# Substitutions in an antibody Fv directed at a bacterial GIY-YIG domain

A loop phenylalanine, aromatic amid many lysines and arginines, marked the site on the target, a bacterial GIY-YIG domain-containing protein. The binder was an antibody Fv. All structures and outcomes described here came from model predictions rather than experiments.

Target sequence: MPNNERATAENLHHVYILKCSDGKSYTGCTNNLSNRLARHRKGQVHFTKSRLPVELITYITFNDKYKAYQFEKYLKSGSGRAFMNKRLI

Starting design: VH: EVQLVESGGGLVQPGGSLRLSCAASGFTLDDYSMHWVRQATGKGLEWVSGIDTSGATEYPDSVKGRFTISRENAKNSLYLQMNSLRAGDTAVYYCARFESMPSDDTYEYDVWGQGTTVTVSS VL: DIQMTQSPSTLSASVGDRVTITCRASQSIEDELAWYQQKPGKAPKLLIYKASTLQSGVPSRFSGSGSGTEFTLTISSLQPDDFATYYCKQFYTSITFGQGTKVEIK

This is the structural model for those sequences.
């Protein structure tokens, strides 16, 4: 795709954190947060369908797909979960 | 090198129990979603359990209430406790890493073990 | 659950042939489809995810296409290493696999 797509809304990637009904969180990454949240709330996402309702706690937006992916992976690691629990939720 | 090694398969009578183990090396198991996937002889693949990085577990209706997935960080190992076994549970059981892909909320199995065979017969 | 139906069930082909395998979903799964390869006695291996994205280390003769309910795996020039069973998998609402397509030597 052309370089200008990386600077548009289509190039924005959101790392988001949900609070689930079991008291645990879910971390995901999407380029269309409103659509992805709607799927979660409809029970259409495997990771959360048995853990409804879900609540969006926060999200962090990146203009680089790779940086968003790396941050999602970090938040899922042991050190990233400690950071998330202390600073983000 | 990233590796998964299953063990604990065997012959068991209907109604019996069996515990499968999966030892991970080359990565920290607790940082990844981990699944069990089974395959009956000459048949396709069937997902049977998953545990995500928050510790949340999921099961299909076919095994819910009978199977329990767990992990032990100190041993970098994943487990599947199987109770009330039936003939239909006969399969090769694979342990697999369910990795987040660099794509819109996409996960795929990027690392698999060699499988361990469970046979349920009277 | 979303049912995944593959066709054909078995396909006979020669080295060098263009091979096409189809996967149909019982409802739209958008692009949440992957293709796996499995050889006898071995675990499956990821080939393609998100319908068309090639996994690292997979030869470029493999390609995927489709969206919604109809998906295709293509091998542009079949090699000896490609005789295997191929599975599609969806992860839209749950995890289900197709029944498999066995690619055999003609």
């Amino acid at each position: 795709m052309p370089n200008n797509e990386r600077a548009t809304a289509e190039n924005l990637h959101h790392v988001y954190i949900l609070k689930c009904s079991d008291g645990k969180s879910y971390t995901g990454c999407t380029n269309n947060l409103s659509n992805r949240l709607a799927r979660h709330r409809k029970g259409q996402v495997h990771f959360t369908k048995s853990r409804l309702p879900v609540e969006l706690i926060t999200y962090i937006t990146f203009n680089d797909k790779y940086k968003a992916y790396q941050f999602e992976k970090y938040l899922k690691s042991g050190s990233g979960r400690a950071f998330m629990n202390k600073r983000l939720i | 090198e990233v590796q998964l090694v299953e063990s604990g398969g065997g012959l068991v009578q209907p109604g019996g129990s069996l515990r499968l183990s999966c030892a991970a090396s080359g990565f920290t198991l607790d940082d990844y979603s981990m699944h069990w996937v089974r395959q009956a002889t000459g048949k396709g693949l069937e997902w049977v359990s998953g545990i995500d990085t928050s510790g949340a577990t999921e099961y299909p209706d076919s095994v819910k209430g009978r199977f329990t997935i767990s992990r032990e960080n100190a041993k970098n190992s994943l487990y599947l406790q199987m109770n009330s076994l039936r003939a239909g549970d006969t399969a090769v059981y694979y342990c697999a890493r369910f990795e987040s892909m660099p794509s819109d909320d996409t996960y795929e199995y990027d690392v698999w073990g060699q499988g361990t065979t469970v046979t349920v017969s009277s | 659950d979303i049912q995944m139906t593959q066709s054909p069930s078995t396909l006979s082909a020669s080295v060098g042939d263009r091979v096409t395998i189809t996967c149909r979903a019982s409802q739209s799964i958008e692009d949440e489809l992957a293709w796996y390869q499995q050889k006898p006695g071995k675990a499956p291996k990821l080939l393609i995810y998100k319908a068309s994205t090639l996994q690292s280390g997979v030869p470029s003769r493999f390609s995927g296409s489709g969206s919604g309910t109809e998906f295709t795996l293509t091998i542009s020039s079949l090699q000896p290493d490609d005789f295997a069973t191929y599975y599609c998998k969806q992860f839209y609402t749950s995890i289900t696999f197709g029944q498999g397509t066995k690619v055999e030597i003609k």

Numbering is sequential along each chain rather than following an antibody scheme. Binder residues are marked heavy-chain or light-chain, and all others belong to the target.

In the starting model, that phenylalanine, Phe47, lay against heavy-chain Phe98, heavy-chain Tyr107 and light-chain Phe91. Around it, heavy-chain carboxylates paired with Arg36, Arg51, Lys73 and Arg81. Each variant was built on and compared with the reference, meaning the best design so far.

## 1. Heavy-chain T53R, light-chain E30D+F91Q

This variant was predicted to bind more weakly than the starting design. The new arginine paired with Glu72 where threonine had rested on Lys76, and the aspartate paired with Lys42. The glutamine lost the aromatic packing against His46 and Phe47. Because the binding pose also changed, no single contact could be blamed.

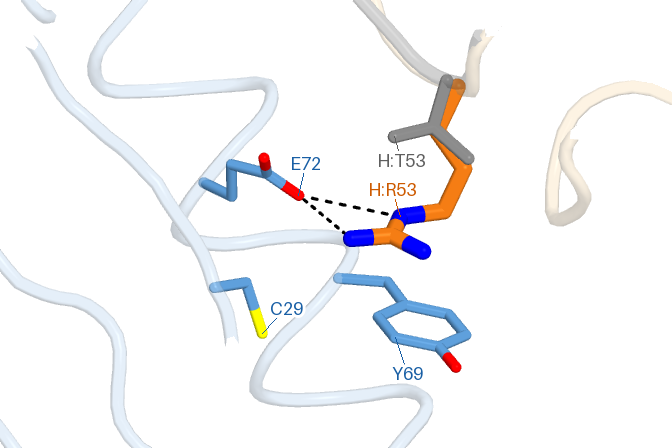
Heavy-chain T53R near target Tyr69 and Glu72, with the old binder overlaid on the new pose (old side chain gray, new orange, target residues blue). Throughout, dashed lines are the polar contacts of just the one model drawn; some don't hold up in repeat predictions, and the text doesn't count them.

## 2. Heavy-chain P102T+D105W

Together, these substitutions were predicted to impair binding severely. The proline had contacted Lys65 and Tyr69, while the aspartate had formed a salt bridge with Arg36 and hydrogen bonds with Tyr16 and Cys29. A bulky, neutral indole plausibly suited that polar site poorly, but the complex could not be modelled reliably.

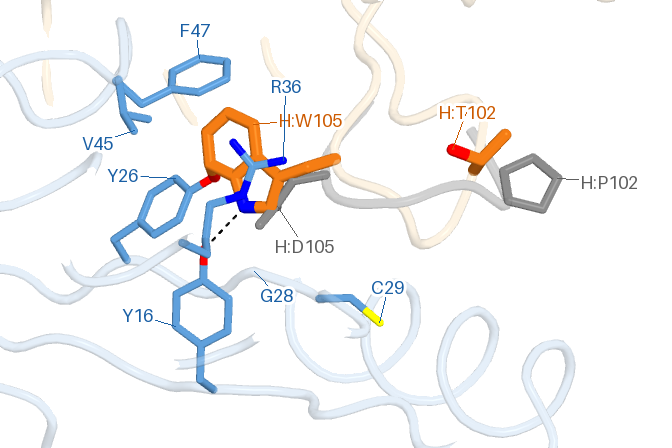
Heavy-chain P102T+D105W with target Tyr16, Cys29 and Arg36.

## 3. Heavy-chain S54L+G55L

With both leucines in CDR-H2, the Fv was predicted to bind far more weakly. The backbone hydrogen bond to Lys24 passed from the former glycine to heavy-chain Leu54, which also packed against Ser25 and Arg81. These contacts did not explain the loss; the loop may have needed glycine's conformational freedom.

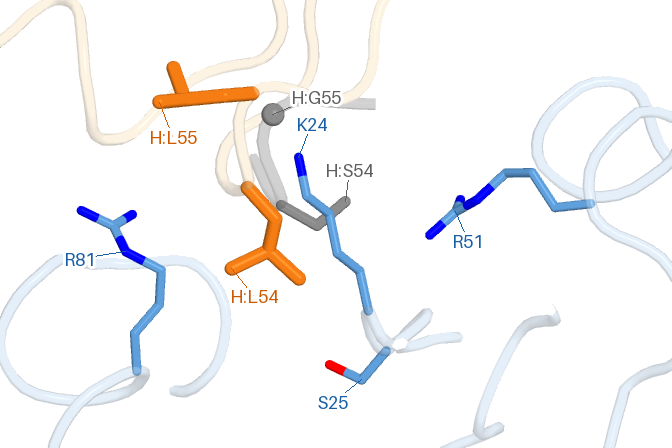
Heavy-chain S54L+G55L with target Lys24, Ser25, Arg51 and Arg81.

## 4. Heavy-chain F98R+Y107F, light-chain Y92F

Much weaker binding was predicted for this combination, and no dependable structure emerged. Arginine put a positive charge in place of a ring that had packed against Phe47. Heavy-chain Y107F removed the hydroxyl available for the reference's hydrogen bonds to Glu72 and Lys76. Either could have mattered, as could the altered light-chain ring formerly beside Arg39.

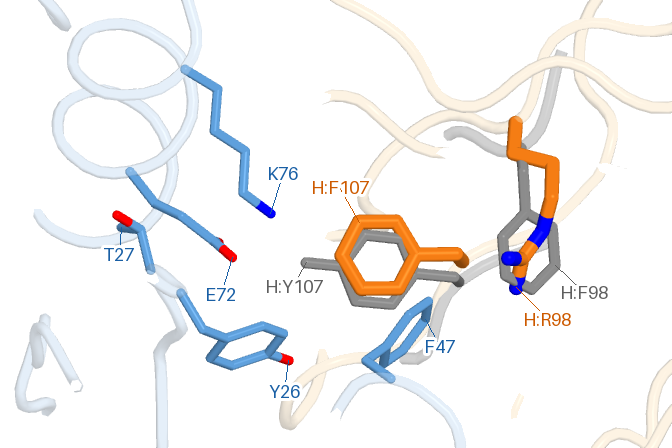
Heavy-chain F98R+Y107F with target Phe47, Glu72 and Lys76.

## 5. Heavy-chain T53P+G55K, light-chain T93I

These substitutions were predicted to impair binding. Proline gave up threonine's packing against Lys76, and lysine lost glycine's backbone hydrogen bond to Lys24 while bringing a like charge near it. The light-chain isoleucine still lay against Gln44, but its backbone no longer bonded to Lys49.

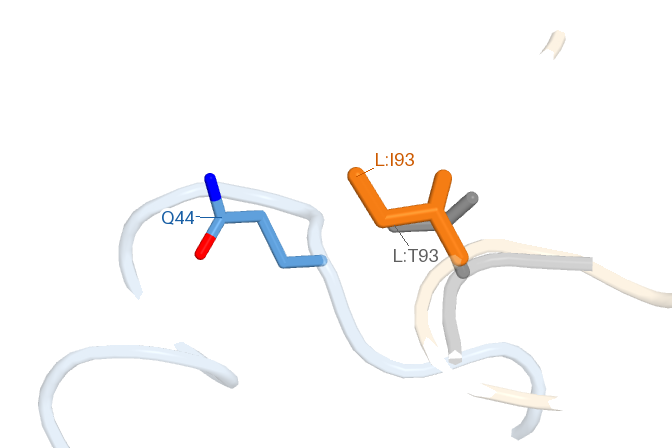
Light-chain T93I beside target Gln44.

## 6. Heavy-chain G55W, light-chain Y92A+T93S

The resulting Fv was predicted to bind more weakly. Replacing the glycine again cost that position its bond to Lys24. In CDR-L3, alanine lost tyrosine's packing and backbone bond with Arg39, and serine kept no stable contact with the target. Losses on both chains may have contributed.

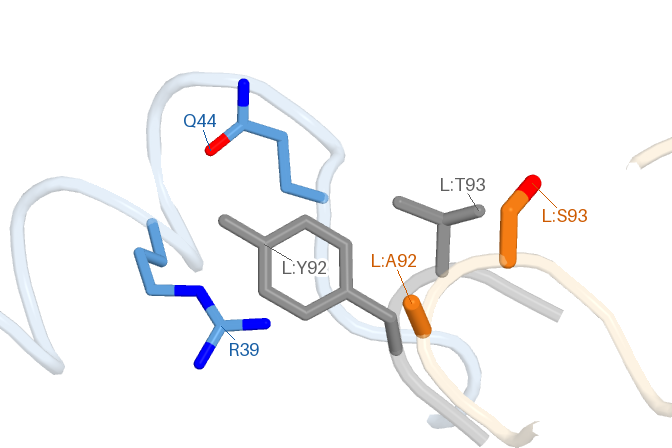
Light-chain Y92A+T93S with target Arg39 and Gln44.

## 7. Heavy-chain S54A+P102L+S103E

This variant was predicted to bind more tightly and became the reference. Leucine gave up proline's backbone bond to Lys65 but packed along Lys65, Tyr66 and Tyr69, while glutamate turned a marginal contact with Lys65 into a salt bridge. The pair plausibly complemented this helix, one covering its nonpolar surface and the other meeting its charge. The alanine remained peripheral. In addition, heavy-chain Asp104 gained a hydrogen bond to His13, and heavy-chain Asp105 exchanged its bond to Tyr16 for one to Thr30.

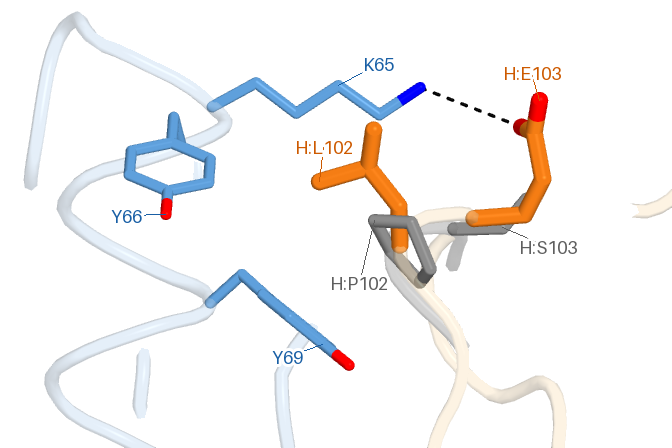
Heavy-chain P102L+S103E with target Lys65, Tyr66 and Tyr69.

## 8. Heavy-chain S33T, light-chain S94D

The pair was predicted to improve binding, and both substitutions were carried forward. Where serine had only grazed the target, the light-chain aspartate hydrogen-bonded to His46 and formed a salt bridge with Lys49. The backbone bond of light-chain Thr93 shifted from Lys49 to His46. Heavy-chain Thr33, like its predecessor, scarcely reached Phe47. The aspartate made the more visible change, but its contribution was not isolated.

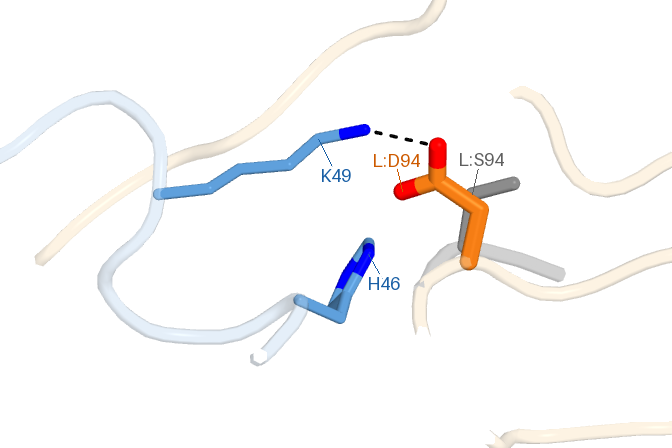
Light-chain S94D with target His46 and Lys49.

## 9. Heavy-chain D31P+F98I+D105N

Predicted binding weakened sharply with these substitutions. Proline packed against Lys73, Lys76 and Ser77 but forfeited the salt bridge to Arg81 and the hydrogen bond to Gly78. Isoleucine made little contact with Phe47. Asparagine still hydrogen-bonded to Arg36, yet lost the charge pairing and the bonds to Cys29 and Thr30. Removing carboxylates opposite such a basic surface was probably part of the cost.

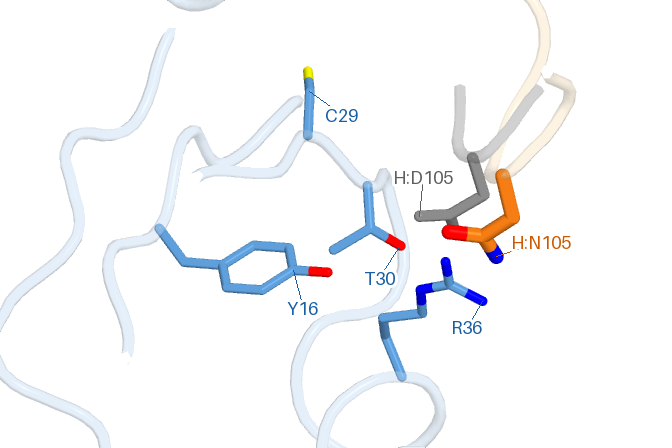
Heavy-chain D105N with target Tyr16, Cys29, Thr30 and Arg36.

## 10. Heavy-chain D30Q+T33W, light-chain Y92Q

This Fv was predicted to bind far more weakly than the reference. Heavy-chain Gln30 lost aspartate's hold on Arg81. The light-chain glutamine still packed against Arg39, although its backbone bonded to His46 instead. Tryptophan added packing against Phe47, but contacts elsewhere with Arg51, Lys65 and His13 disappeared, suggesting that the interface had shifted, perhaps to accommodate the larger ring.

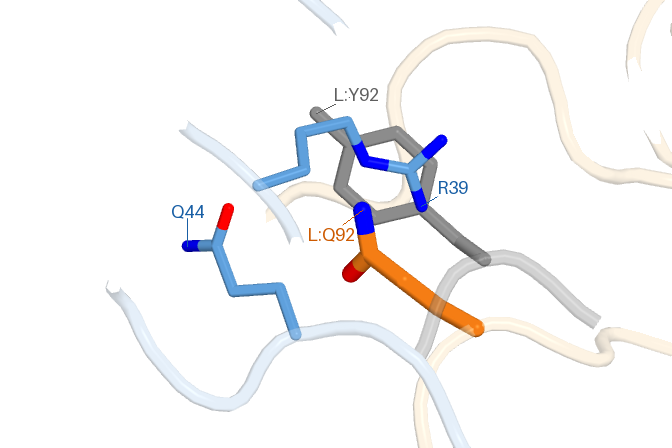
Light-chain Y92Q with target Arg39 and Gln44.

## 11. Heavy-chain Y32H+E58D, light-chain T93S

Predicted binding was essentially unchanged, and the reference was retained. Histidine dropped a glancing contact with Lys73, and the shorter acid lost the hydrogen bond to Ser50. Serine gave up packing against Gln44 but preserved the backbone bond to His46. The lost contacts therefore appeared to contribute little.

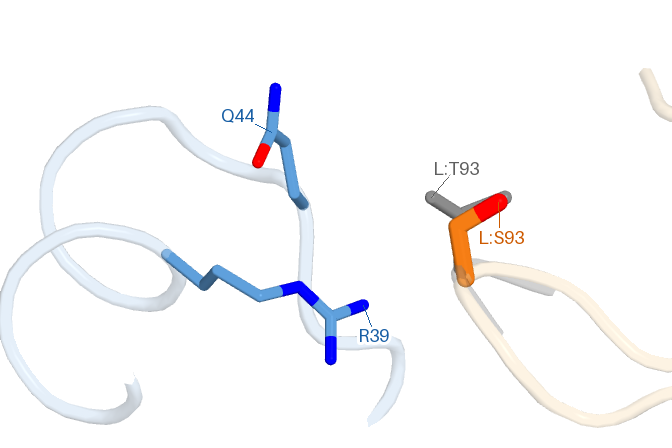
Light-chain T93S with target Arg39 and Gln44.

## 12. Heavy-chain A54S+E58S, light-chain D94S

The three serines were predicted to leave binding about the same and were not kept. Heavy-chain Ser54 stayed peripheral, heavy-chain Ser58 lost the bond to Ser50, and light-chain Ser94 lost both the hydrogen bond to His46 and the salt bridge to Lys49. This tolerance cautioned against crediting the gain in variant 8 to that salt bridge alone.

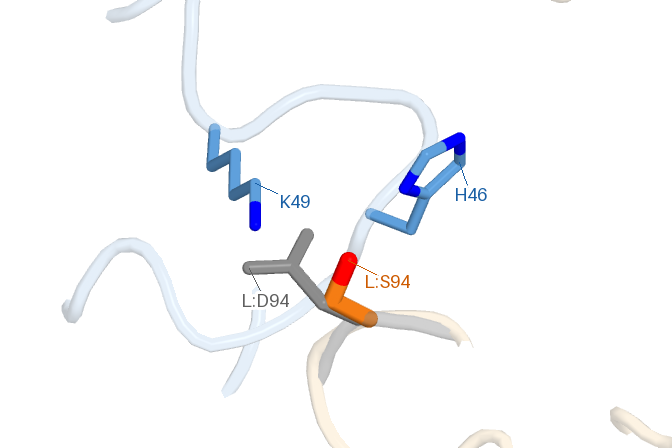
Light-chain D94S with target His46 and Lys49.

## 13. Heavy-chain L102I, light-chain T93R

These substitutions were predicted to impair binding greatly. Isoleucine nevertheless retained the packing along Lys65, Tyr66 and Tyr69, and arginine retained the contacts with Gln44 and His46. Light-chain Asp94 lost its bond to His46 and its packing against Lys49, but variant 12 had tolerated such losses. The contacts thus left the result unexplained; branching near the backbone, or added positive charge facing a basic target, may have been responsible.

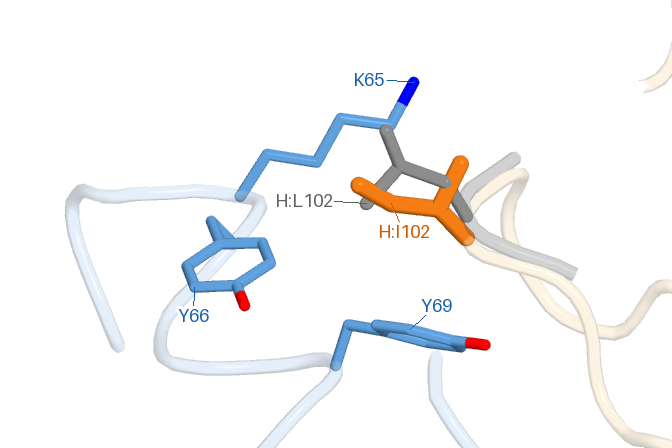
Heavy-chain L102I with target Lys65, Tyr66 and Tyr69.

## 14. Heavy-chain D52W+A54T+D105V

Far weaker binding was predicted for this variant, which could not be placed on the target with confidence. In the reference, heavy-chain Asp52 had paired with Arg51, and heavy-chain Asp105 had engaged Cys29, Thr30 and Arg36, whereas the alanine had made little contact. Neither tryptophan nor valine could offset an arginine's charge, a likely reason for the decline.

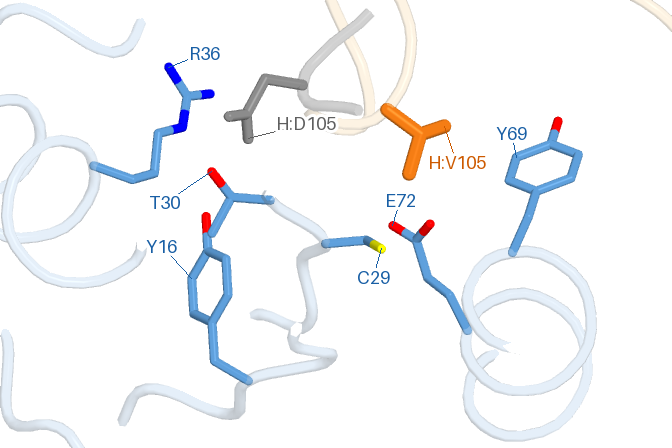
Heavy-chain D105V with target Cys29, Thr30 and Arg36.

## 15. Heavy-chain Y32H+M101F, light-chain F91E

This combination was predicted to bind more tightly and replaced the reference. Glutamate surrendered the ring's packing against His46 and Phe47, and light-chain Asp94 lost its interactions with His46 and Lys49. However, light-chain Glu32 gained a salt bridge to Arg39, and light-chain Ile95 settled against His46. In the heavy chain, the new histidine made no lasting contact and the phenylalanine only brushed Tyr69. The benefit may have been indirect, arising from light-chain rearrangement or added negative charge.

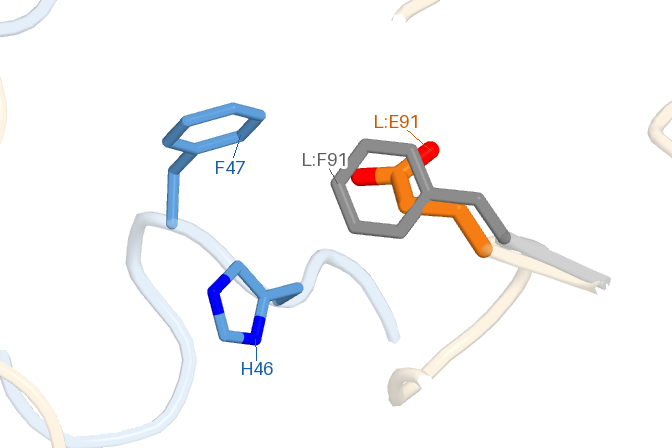
Light-chain F91E with target His46 and Phe47.

## The resulting design and the target's preferences

Variant 15 was the best overall and was predicted to bind far more tightly than the starting design, with a confidently modelled interface. It carried heavy-chain Y32H+S33T+S54A+M101F+P102L+S103E and light-chain F91E+S94D.

Final design: VH: EVQLVESGGGLVQPGGSLRLSCAASGFTLDDHTMHWVRQATGKGLEWVSGIDTAGATEYPDSVKGRFTISRENAKNSLYLQMNSLRAGDTAVYYCARFESFLEDDTYEYDVWGQGTTVTVSS VL: DIQMTQSPSTLSASVGDRVTITCRASQSIEDELAWYQQKPGKAPKLLIYKASTLQSGVPSRFSGSGSGTEFTLTISSLQPDDFATYYCKQEYTDITFGQGTKVEIK

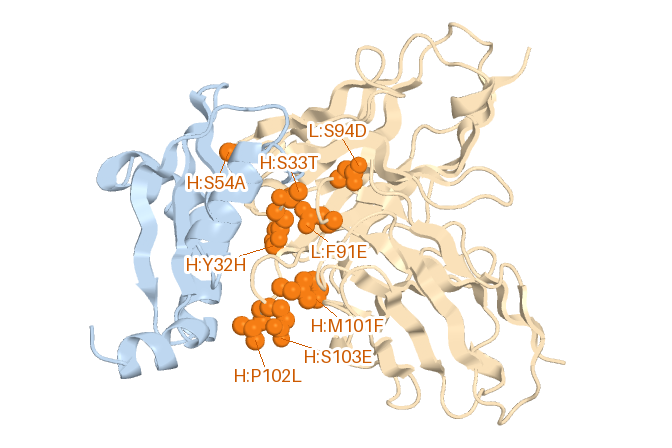
The whole final complex, with the target pale blue, the binder pale orange and side chains differing from the start as orange spheres.

Because substitutions always came in groups, preferences at single positions remained inferences. The predictions chiefly favored acidic side chains opposite the target's basic ones: heavy-chain Asp105 at Arg36, heavy-chain Asp31 at Arg81, heavy-chain Asp52 at Arg51, heavy-chain Glu103 at Lys65 and light-chain Glu32 at Arg39. For packing, they favored aromatic rings at heavy-chain positions 98 and 107 against Phe47, leucine at heavy-chain 102 along the Lys65 to Tyr69 helix, and tyrosine at light-chain 92 against Arg39. The acids at heavy-chain 58 and light-chain 94 appeared dispensable, as did the ring at light-chain 91 in the final combination.

The predictions disfavored every variant that replaced heavy-chain Asp105, put a large residue in place of heavy-chain Gly55, or introduced arginine, lysine or tryptophan. Overall, they favored an acidic binding surface with closely fitted hydrophobic contacts and no added positive charge.